# Editing a minibinder against a bacterial PIN domain-containing protein

The starting design is an 87-residue minibinder that rests its strands against helices and loops of a bacterial PIN domain-containing protein.

Target sequence: MSRLVRESDSTYAVNIVPVVIDTNVFVAALRSAGGASRQVLRRALEGNFQPLFGNALWLEYNDLLGRPVWGDATTLTERQRVLAALARRGRWVSVYFGWRPNLPDEGDNHLFELALAGNAAAIITHNVRDVGRGELKLGALRVMTPAEALKEWP

Starting binder: QEEFETPRQTHVTKVEDPKNGIFFFLRYRAWRKNGELEIDPEAAQFFDENNDLTLIEGDEEEEIENPDLLALFRRAKKQATEDARRQ

Predicted structure:
Amino acid sequence: MSRLVRESDSTYAVNIVPVVIDTNVFVAALRSAGGASRQVLRRALEGNFQPLFGNALWLEYNDLLGRPVWGDATTLTERQRVLAALARRGRWVSVYFGWRPNLPDEGDNHLFELALAGNAAAIITHNVRDVGRGELKLGALRVMTPAEALKEWP
Amino acid sequence: QEEFETPRQTHVTKVEDPKNGIFFFLRYRAWRKNGELEIDPEAAQFFDENNDLTLIEGDEEEEIENPDLLALFRRAKKQATEDARRQ
């Protein structure tokens, strides 16, 4: 018999914002306790921002975990756990071969491909000028810093 | 007749066991050889309900002792084949 007396957790009106979180935001969030990047990470772990992942971004995140960019604040195991928690809250998006905007072949193309395929509201990155160069107009997609994203979705 | 191979591309396939809060990522290479799909598993990331990672390198099922993990690995290989056919 199903447990009809179990209360479903009532989620207040949830404005879940699908976002692509660039790896430089993840690095900044883990290196500093008090910045906008950390707040974006918290919002994603809490379910307010829905992080999107796909093939290329997942590979990039995993390669990043072992690089010498972390200082002394975290261990590899801690970084893996945070990434896993983020992926658990997030949504996996299949980005198929041949569905590619004609963008310069730089490390940022996969962020746009993921954002478009997943209908993201924003790409959140510290490198807005390089990522935002292609002003693509597919719905309301924005390229924003962490601080800008927090202002847009308080 | 010459052999014809497409370039090998790295892919990731995600498989979940939501009942237990477990998810699994299989990284693999995929290509076509004489029109037939080839898949070479490279690494598997198993995350338990506490987000603790077990990493399995290589492509060998016999190295997997945990039967629940083996079942997920087999599901991931099947899903990877389906994902690669869509590429």
């Amino acid at each position: 018999m199903s447990r009809l007396v179990r209360e479903s957790d009532s989620t207040y009106a949830v404005n879940i914002v699908p976002v692509v979180i660039d790896t430089n935001v993840f690095v900044a969030a883990l290196r500093s306790a008090g910045g906008a990047s950390r707040q974006v990470l918290r919002r994603a772990l809490e379910g307010n921002f829905q992080p999107l992942f796909g093939n290329a971004l997942w590979l990039e995140y995993n390669d990043l975990l072992g690089r010498p960019v972390w200082g002394d604040a975290t261990t590899l195991t801690e970084r893996q756990r945070v990434l896993a928690a983020l992926a658990r809250r997030g949504r996996w998006v299949s980005v198929y071969f041949g569905w590619r905007p004609n963008l310069p072949d730089e490390g940022d193309n996969h962020l746009f491909e993921l954002a478009l395929a997943g209908n993201a509201a924003a790409i959140i990155t510290h490198n807005v000028r390089d990522v935002g160069r292609g002003e693509l107009k597919l719905g309301a997609l924005r390229v924003m810093t962490p601080a800008e994203a927090l202002k847009e979705w308080p | 007749q010459e052999e014809f191979e497409t370039p090998r591309q790295t892919h990731v396939t995600k498989v979940e066991d939501p009942k237990n809060g477990i998810f699994f990522f299989l990284r693999y290479r995929a290509w076509r050889k004489n029109g037939e799909l080839e898949i070479d598993p490279e690494a598997a990331q198993f995350f338990d309900e506490n987000n603790d990672l077990t990493l399995i390198e290589g492509d060998e099922e016999e190295e997997i002792e945990n039967p629940d993990l083996l079942a997920l690995f087999r599901r991931a290989k099947k899903q990877a084949t389906e994902d690669a056919r869509r590429q």

The binder's Val12 and Phe25 lie against target Trp58 and Trp92, while its Gln45 hydrogen-bonds to target Trp58 and Asn62. Binder Phe23, Phe47 and Asn51 meet the target helix bearing Ala84 and Arg88, and the binder's last two residues reach target Tyr96.

All structures and binding effects here are computed, not measured, and may be mistaken. Each step edits the incumbent, the best design so far.

## Step 1: Histidine in place of Asn50

Carrying histidine in place of Asn50, the binder is predicted to bind far more weakly than the starting design. This loop asparagine only grazes target Arg81, yet the variant cannot be placed reliably on the target. So slight a contact does not explain the loss.

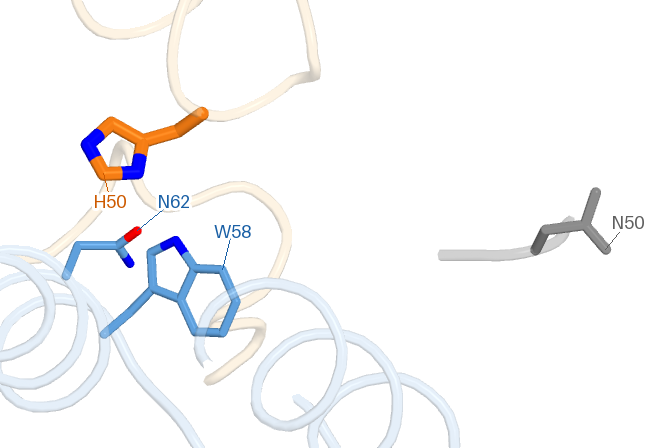
Histidine (orange) in place of Asn50 (gray), overlaid on the earlier pose, with target Trp58 and Asn62 (blue). Here and below, any dashes link polar atoms that lie close in one sampled model; the text goes by what most predictions agree on, which may be fewer bonds.

## Step 2: Leucine in place of His11

Introducing leucine in place of His11 increases predicted affinity. On the first strand, histidine hardly reaches target Asn55, whereas leucine packs against it, perhaps because a nonpolar side chain settles there more easily. The edit is carried forward.

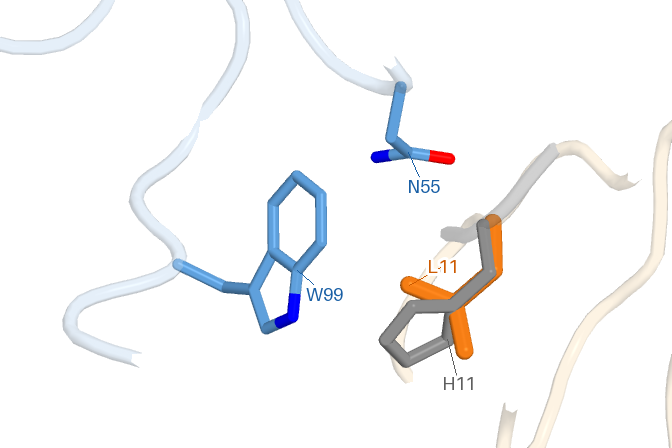
Leucine in place of His11, with target Asn55 and Trp99.

## Step 3: Tyrosine in place of Leu53

The thing to know about tyrosine in place of Leu53 is that it greatly weakens the modelled interaction. Leucine, on the fourth strand, rests against target Gln80; with tyrosine, no dependable binding arrangement emerges. The ring may be too bulky for this spot.

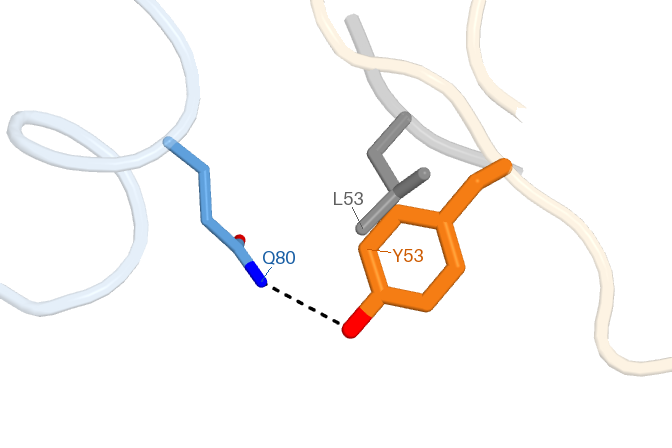
Tyrosine in place of Leu53, with target Gln80.

## Step 4: Glutamine in place of Arg86

Predicted affinity with glutamine in place of Arg86 stands far below the incumbent's. From the binder's helix, arginine both packs against and hydrogen-bonds to target Tyr96, while the shorter glutamine holds no lasting contact. The binder shifts, its Arg27 leaves target Leu59, and its Gln45 loses the bonds to target Trp58 and Asn62. Arginine therefore seems to steady the wider interface.

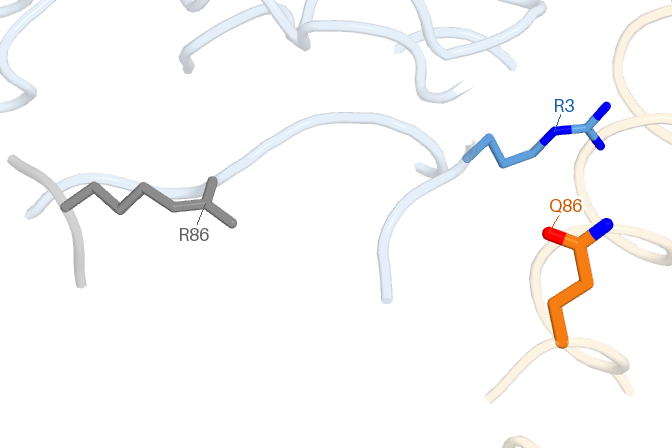
Glutamine in place of Arg86, with the old binder overlaid on the new pose and target Arg3 drawn.

## Step 5: Tyrosine in place of Asn51

If the binder takes tyrosine in place of Asn51, it is expected to bind much less strongly. This fourth-strand asparagine lies against target Arg81 and Ala84 and hydrogen-bonds to target Arg88. The variant has no convincing placement, suggesting that a large ring cannot stand in for the compact amide.

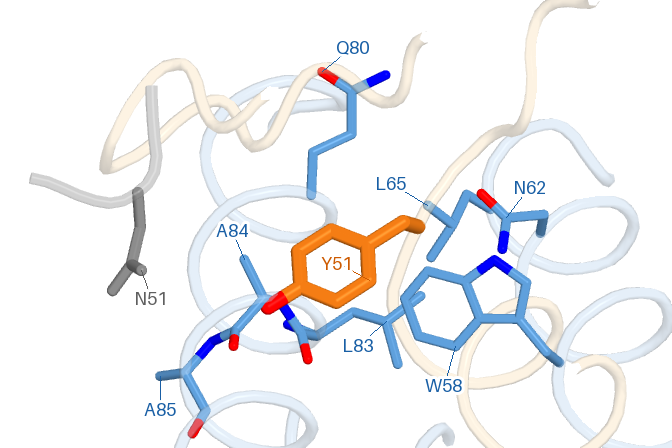
Tyrosine in place of Asn51, overlaid on the earlier pose, with target residues including Trp58, Gln80 and Ala84.

## Step 6: Aspartate in place of Gln45

When aspartate is introduced in place of Gln45, the modelled complex is far weaker. Glutamine reaches from the third strand to hydrogen-bond with target Trp58 and Asn62. Aspartate leaves the binder's position uncertain, plausibly because it is too short for those bonds and brings a charge beside an aromatic surface.

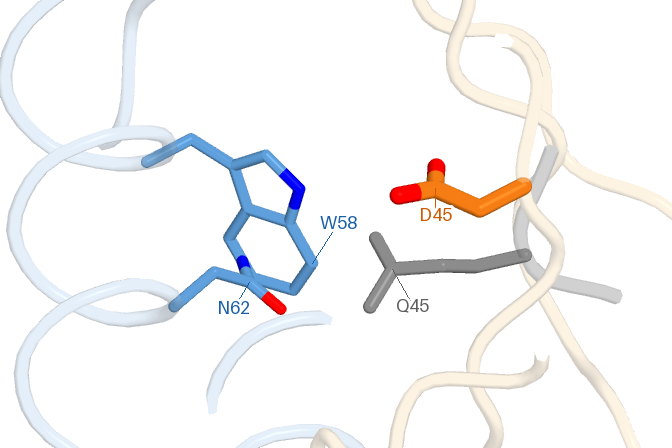
Aspartate in place of Gln45, overlaid on the earlier pose, with target Trp58 and Asn62.

## Step 7: Tyrosine in place of Gly21

Carrying tyrosine in place of Gly21, the binder forms a far weaker predicted interaction than the incumbent. The backbone of this second-strand glycine hydrogen-bonds to target Arg88, and the variant finds no reliable pose. A large side chain may block that close approach or disturb a backbone shape that glycine allows.

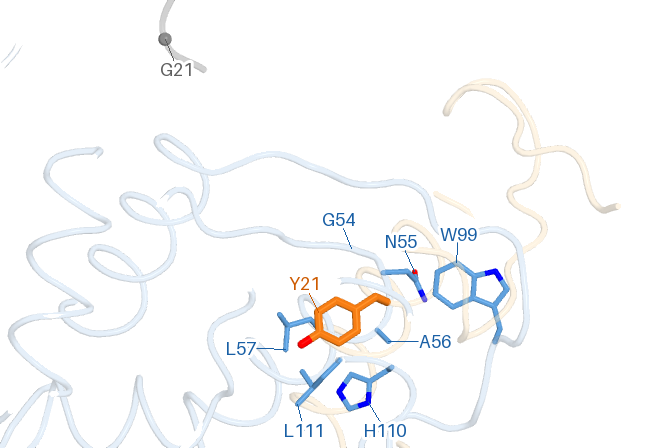
Tyrosine in place of Gly21, overlaid on the earlier pose, with target residues including Asn55, Trp99 and His110.

## Step 8: Threonine, asparagine and aspartate in place of Ile22, Phe23 and Glu49

Introducing these three edits together sharply decreases predicted affinity. On the binder's second strand, Phe23 packs against target Arg88, which binder Ile22 and the loop residue Glu49 only brush. The variant cannot be positioned with confidence. Lost nonpolar packing is a possible cause, but no single edit can be blamed.

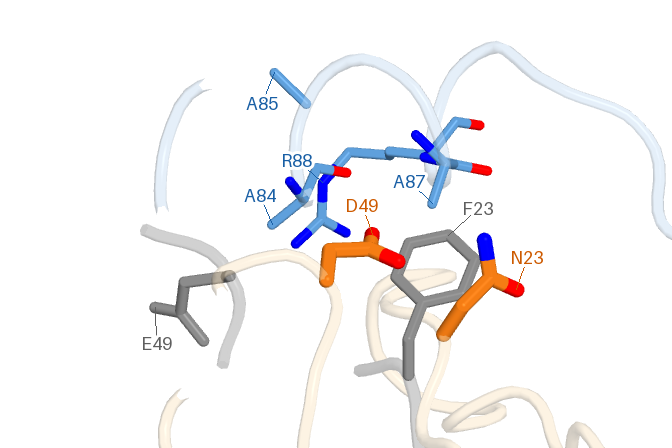
Aspartate in place of Glu49 and asparagine in place of Phe23, overlaid on the earlier pose, with target Ala84, Ala85, Ala87 and Arg88.

## Step 9: Methionine in place of Phe23

The point about methionine in place of Phe23 is that it strengthens the computed interaction. In the incumbent, phenylalanine packs only against target Arg88; methionine covers target Ala84, Ala87 and Arg88. Its flexible, nonpolar chain probably follows the helix surface better than a rigid ring. Although binder Arg86 loses its hydrogen bond to target Tyr96, this variant becomes the incumbent.

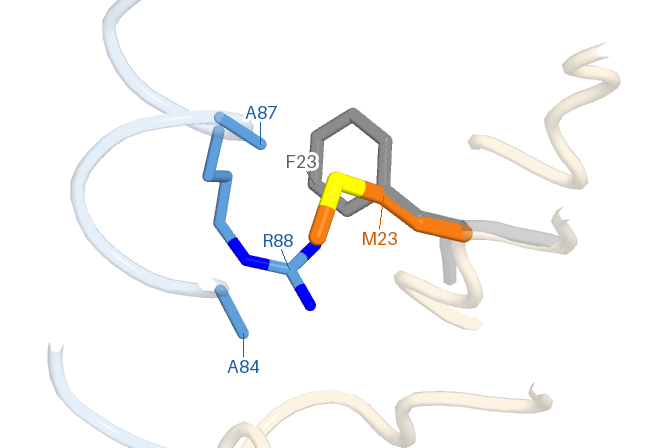
Methionine in place of Phe23, with target Ala84, Ala87 and Arg88.

## Step 10: Arginine in place of Gln87

Computed affinity with arginine in place of Gln87 falls far below the incumbent's. The terminal glutamine leans on target Tyr96, but arginine finds no stable partner. The pose shifts and binder Arg86 also leaves that tyrosine, again suggesting that this end of the binder is an anchor.

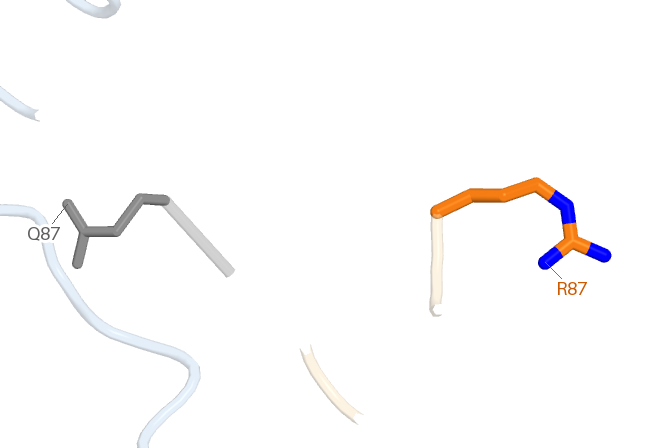
Arginine in place of Gln87, with the old binder overlaid on the new pose and no target residue near enough to draw.

## Step 11: Asparagine in place of Leu11

If the binder takes asparagine in place of Leu11, it is predicted to bind far less strongly. Leucine only skims target Asn55 in the incumbent, so contacts do not explain why the variant lacks a trustworthy pose. Asparagine generally suits strands poorly and may unsettle this one.

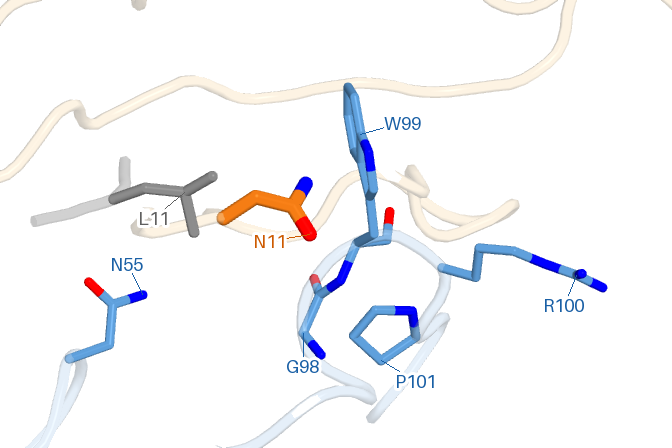
Asparagine in place of Leu11, overlaid on the earlier pose, with target residues including Asn55 and Trp99.

## Step 12: Valine in place of Phe25

When valine is introduced in place of Phe25, the predicted complex is weaker. Both side chains reach target Trp58 and Trp92 from the second strand, but valine presumably fills less of the space, and binder Val12 loses touch with target Trp92. New contacts elsewhere, with target Asn55 and Arg88, do not compensate.

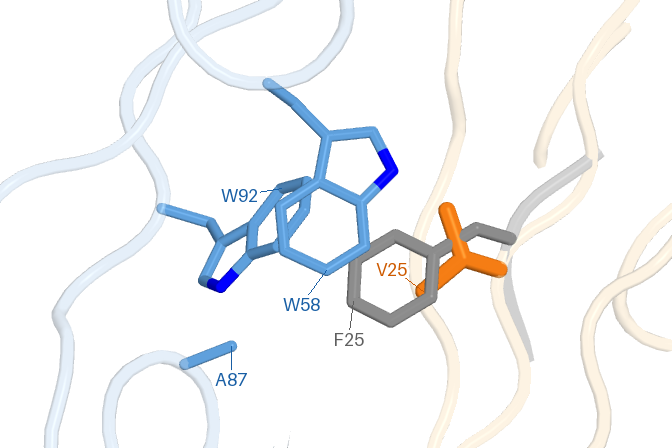
Valine in place of Phe25, with target Trp58, Ala87 and Trp92.

## Step 13: Tyrosine in place of Lys14

Carrying tyrosine in place of Lys14, the binder roughly matches the incumbent in predicted affinity. Either residue packs against target Trp92 from the first strand, so lysine's hydrocarbon stem may serve as well as a ring. Binder Arg86 regains its hydrogen bond to target Tyr96 without clear benefit, and lysine stays.

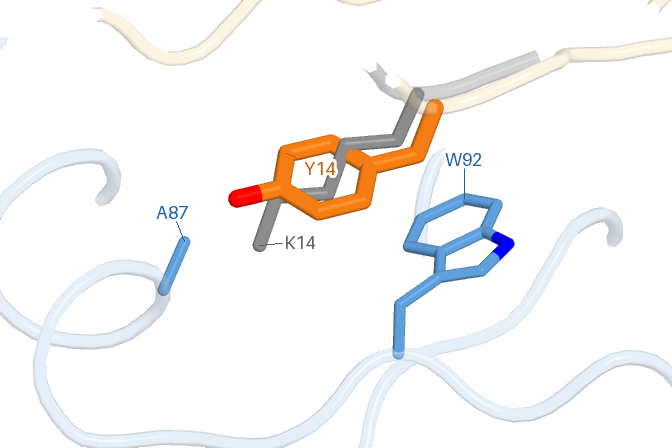
Tyrosine in place of Lys14, with target Ala87 and Trp92.

## Step 14: Arginine in place of Val12

Introducing arginine in place of Val12 greatly lowers expected affinity. This first-strand valine nestles among target Trp58, Leu59 and Trp92 and makes a backbone hydrogen bond to target Asn55. No credible pose remains with arginine, which is probably too long and too polar for this hydrophobic patch.

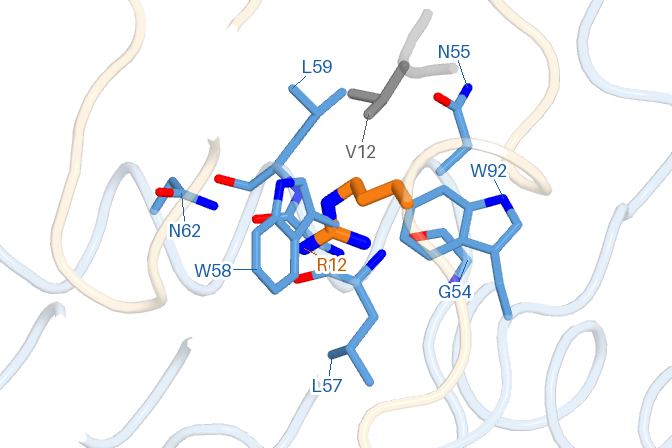
Arginine in place of Val12, overlaid on the earlier pose, with target residues including Asn55, Trp58, Leu59 and Trp92.

## Step 15: Tyrosine in place of Met23

The thing to know about tyrosine in place of Met23 is that it weakens the predicted interaction. Tyrosine keeps the packing against target Ala87 and Arg88 and adds a hydrogen bond to the latter's backbone, while binder Asn51 picks up target Ala85. However, tyrosine gives up target Ala84. As with phenylalanine, a ring seems to fit this helix less well than methionine.

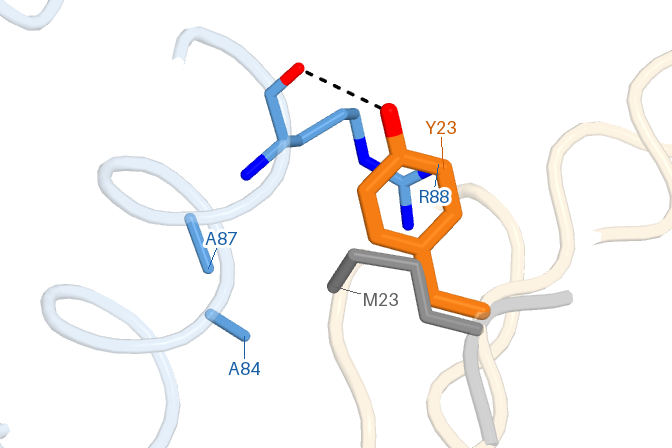
Tyrosine in place of Met23, with target Ala84, Ala87 and Arg88.

## Step 16: Arginine, glutamate and glutamine in place of Leu11, Ala30 and Leu53

Modelled affinity after these three edits stands far below the incumbent's. Beforehand, binder Leu11 grazes target Asn55, binder Leu53 rests on target Gln80, and binder Ala30, on the second strand, has no regular target partner. Afterwards the pose is uncertain. All three edits trade nonpolar side chains for polar or charged ones, and their effects cannot be separated.

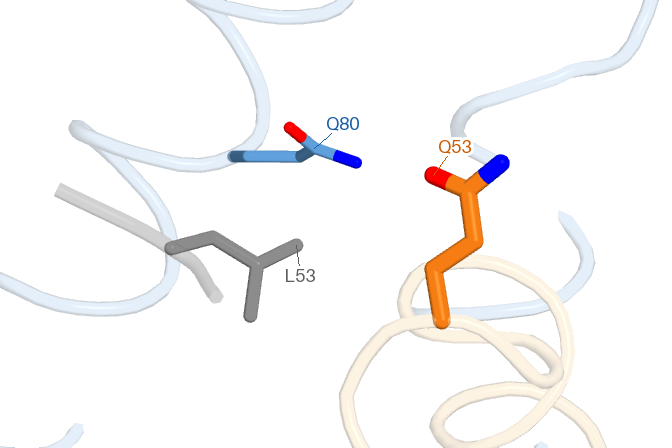
Glutamine in place of Leu53, overlaid on the earlier pose, with target Gln80.

## Step 17: Isoleucine, alanine and tyrosine in place of Thr10, Phe24 and Phe73

If the binder takes these three edits, it is expected to bind more strongly. On the first strand, isoleucine keeps threonine's packing against target Leu59 and makes a backbone hydrogen bond to target Asn55 that the incumbent lacks. Binder positions 24, on the second strand, and 73, in the helix, have no consistent target contact before or after.

Elsewhere, binder Arg86 recovers its hydrogen bond to target Tyr96, and binder Leu53 leaves target Gln80. Isoleucine may suit its nonpolar neighbour better, but the gain belongs to the group, and all three edits are carried forward.

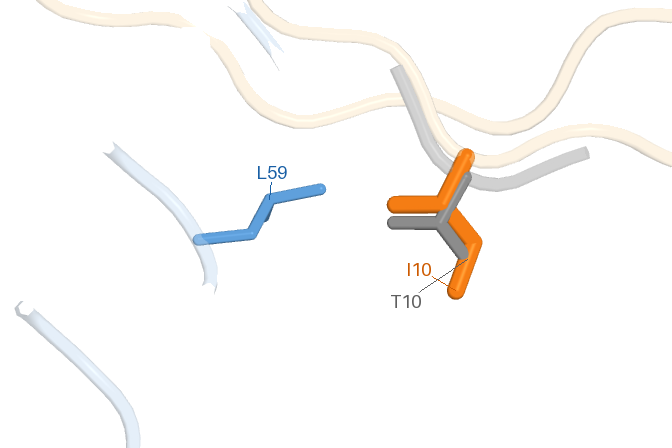
Isoleucine in place of Thr10, with target Leu59.

## Step 18: Leucine in place of Phe25

When leucine is introduced in place of Phe25, the computed complex is weaker. Leucine still meets target Trp58 and Trp92, but, as with valine, binder Val12 loses its contact with the latter. New hydrogen bonds from binder Lys14 and Phe47 to target Ala87 and Arg88, respectively, do not make up the difference. The broad ring appears to fit best, and phenylalanine stays.

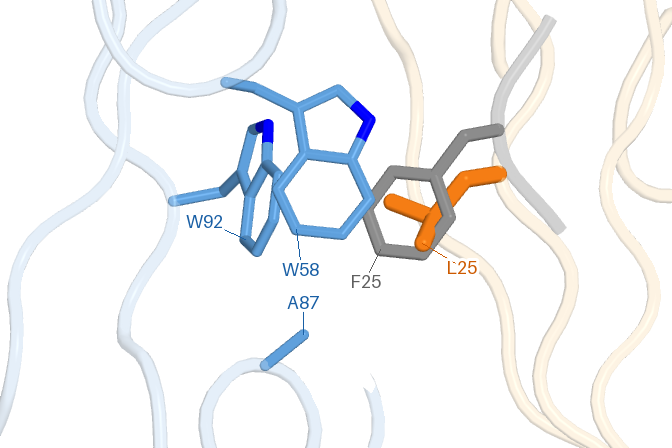
Leucine in place of Phe25, with target Trp58, Ala87 and Trp92.

## The final design and what the target favors

The best design comes from step 17 and is predicted to bind far more strongly than the start, with a confidently modelled interface. Its retained edits give it Ile10, Leu11, Met23, Ala24 and Tyr73.

Final binder: QEEFETPRQILVTKVEDPKNGIMAFLRYRAWRKNGELEIDPEAAQFFDENNDLTLIEGDEEEEIENPDLLALYRRAKKQATEDARRQ

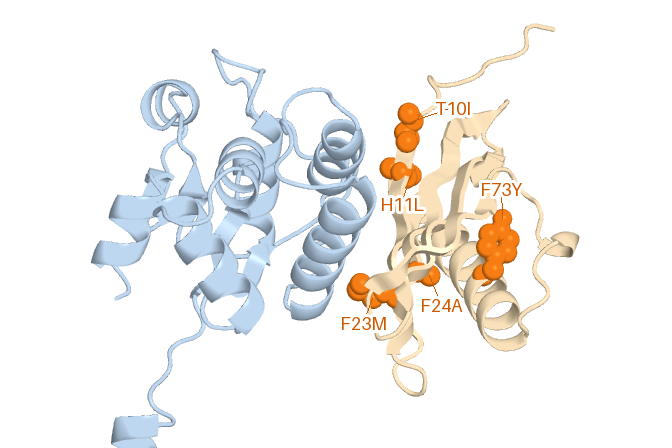
The final complex, with the target pale blue, the binder pale orange and side chains that differ from the start as orange spheres.

The predictions favor a nonpolar centre over target Trp58, Leu59 and Trp92, with compact valine at binder position 12 and phenylalanine at 25. Alongside it, the binder fares best with leucine at 11 and accepts lysine or tyrosine at 14, while isoleucine at 10 is supported only as part of a group. Against target Ala84, Ala87 and Arg88, flexible methionine at binder position 23 is preferred to either ring tried.

Around this centre, the predictions favor keeping the binder's hydrogen-bonding Gln45 and Asn51, its loop residue Asn50, and its Arg86 and Gln87 against target Tyr96. They disfavor bulky tyrosine at binder positions 21, 51 and 53, arginine at 12 or 87, aspartate at 45, asparagine at 11, and smaller aliphatic side chains at 25.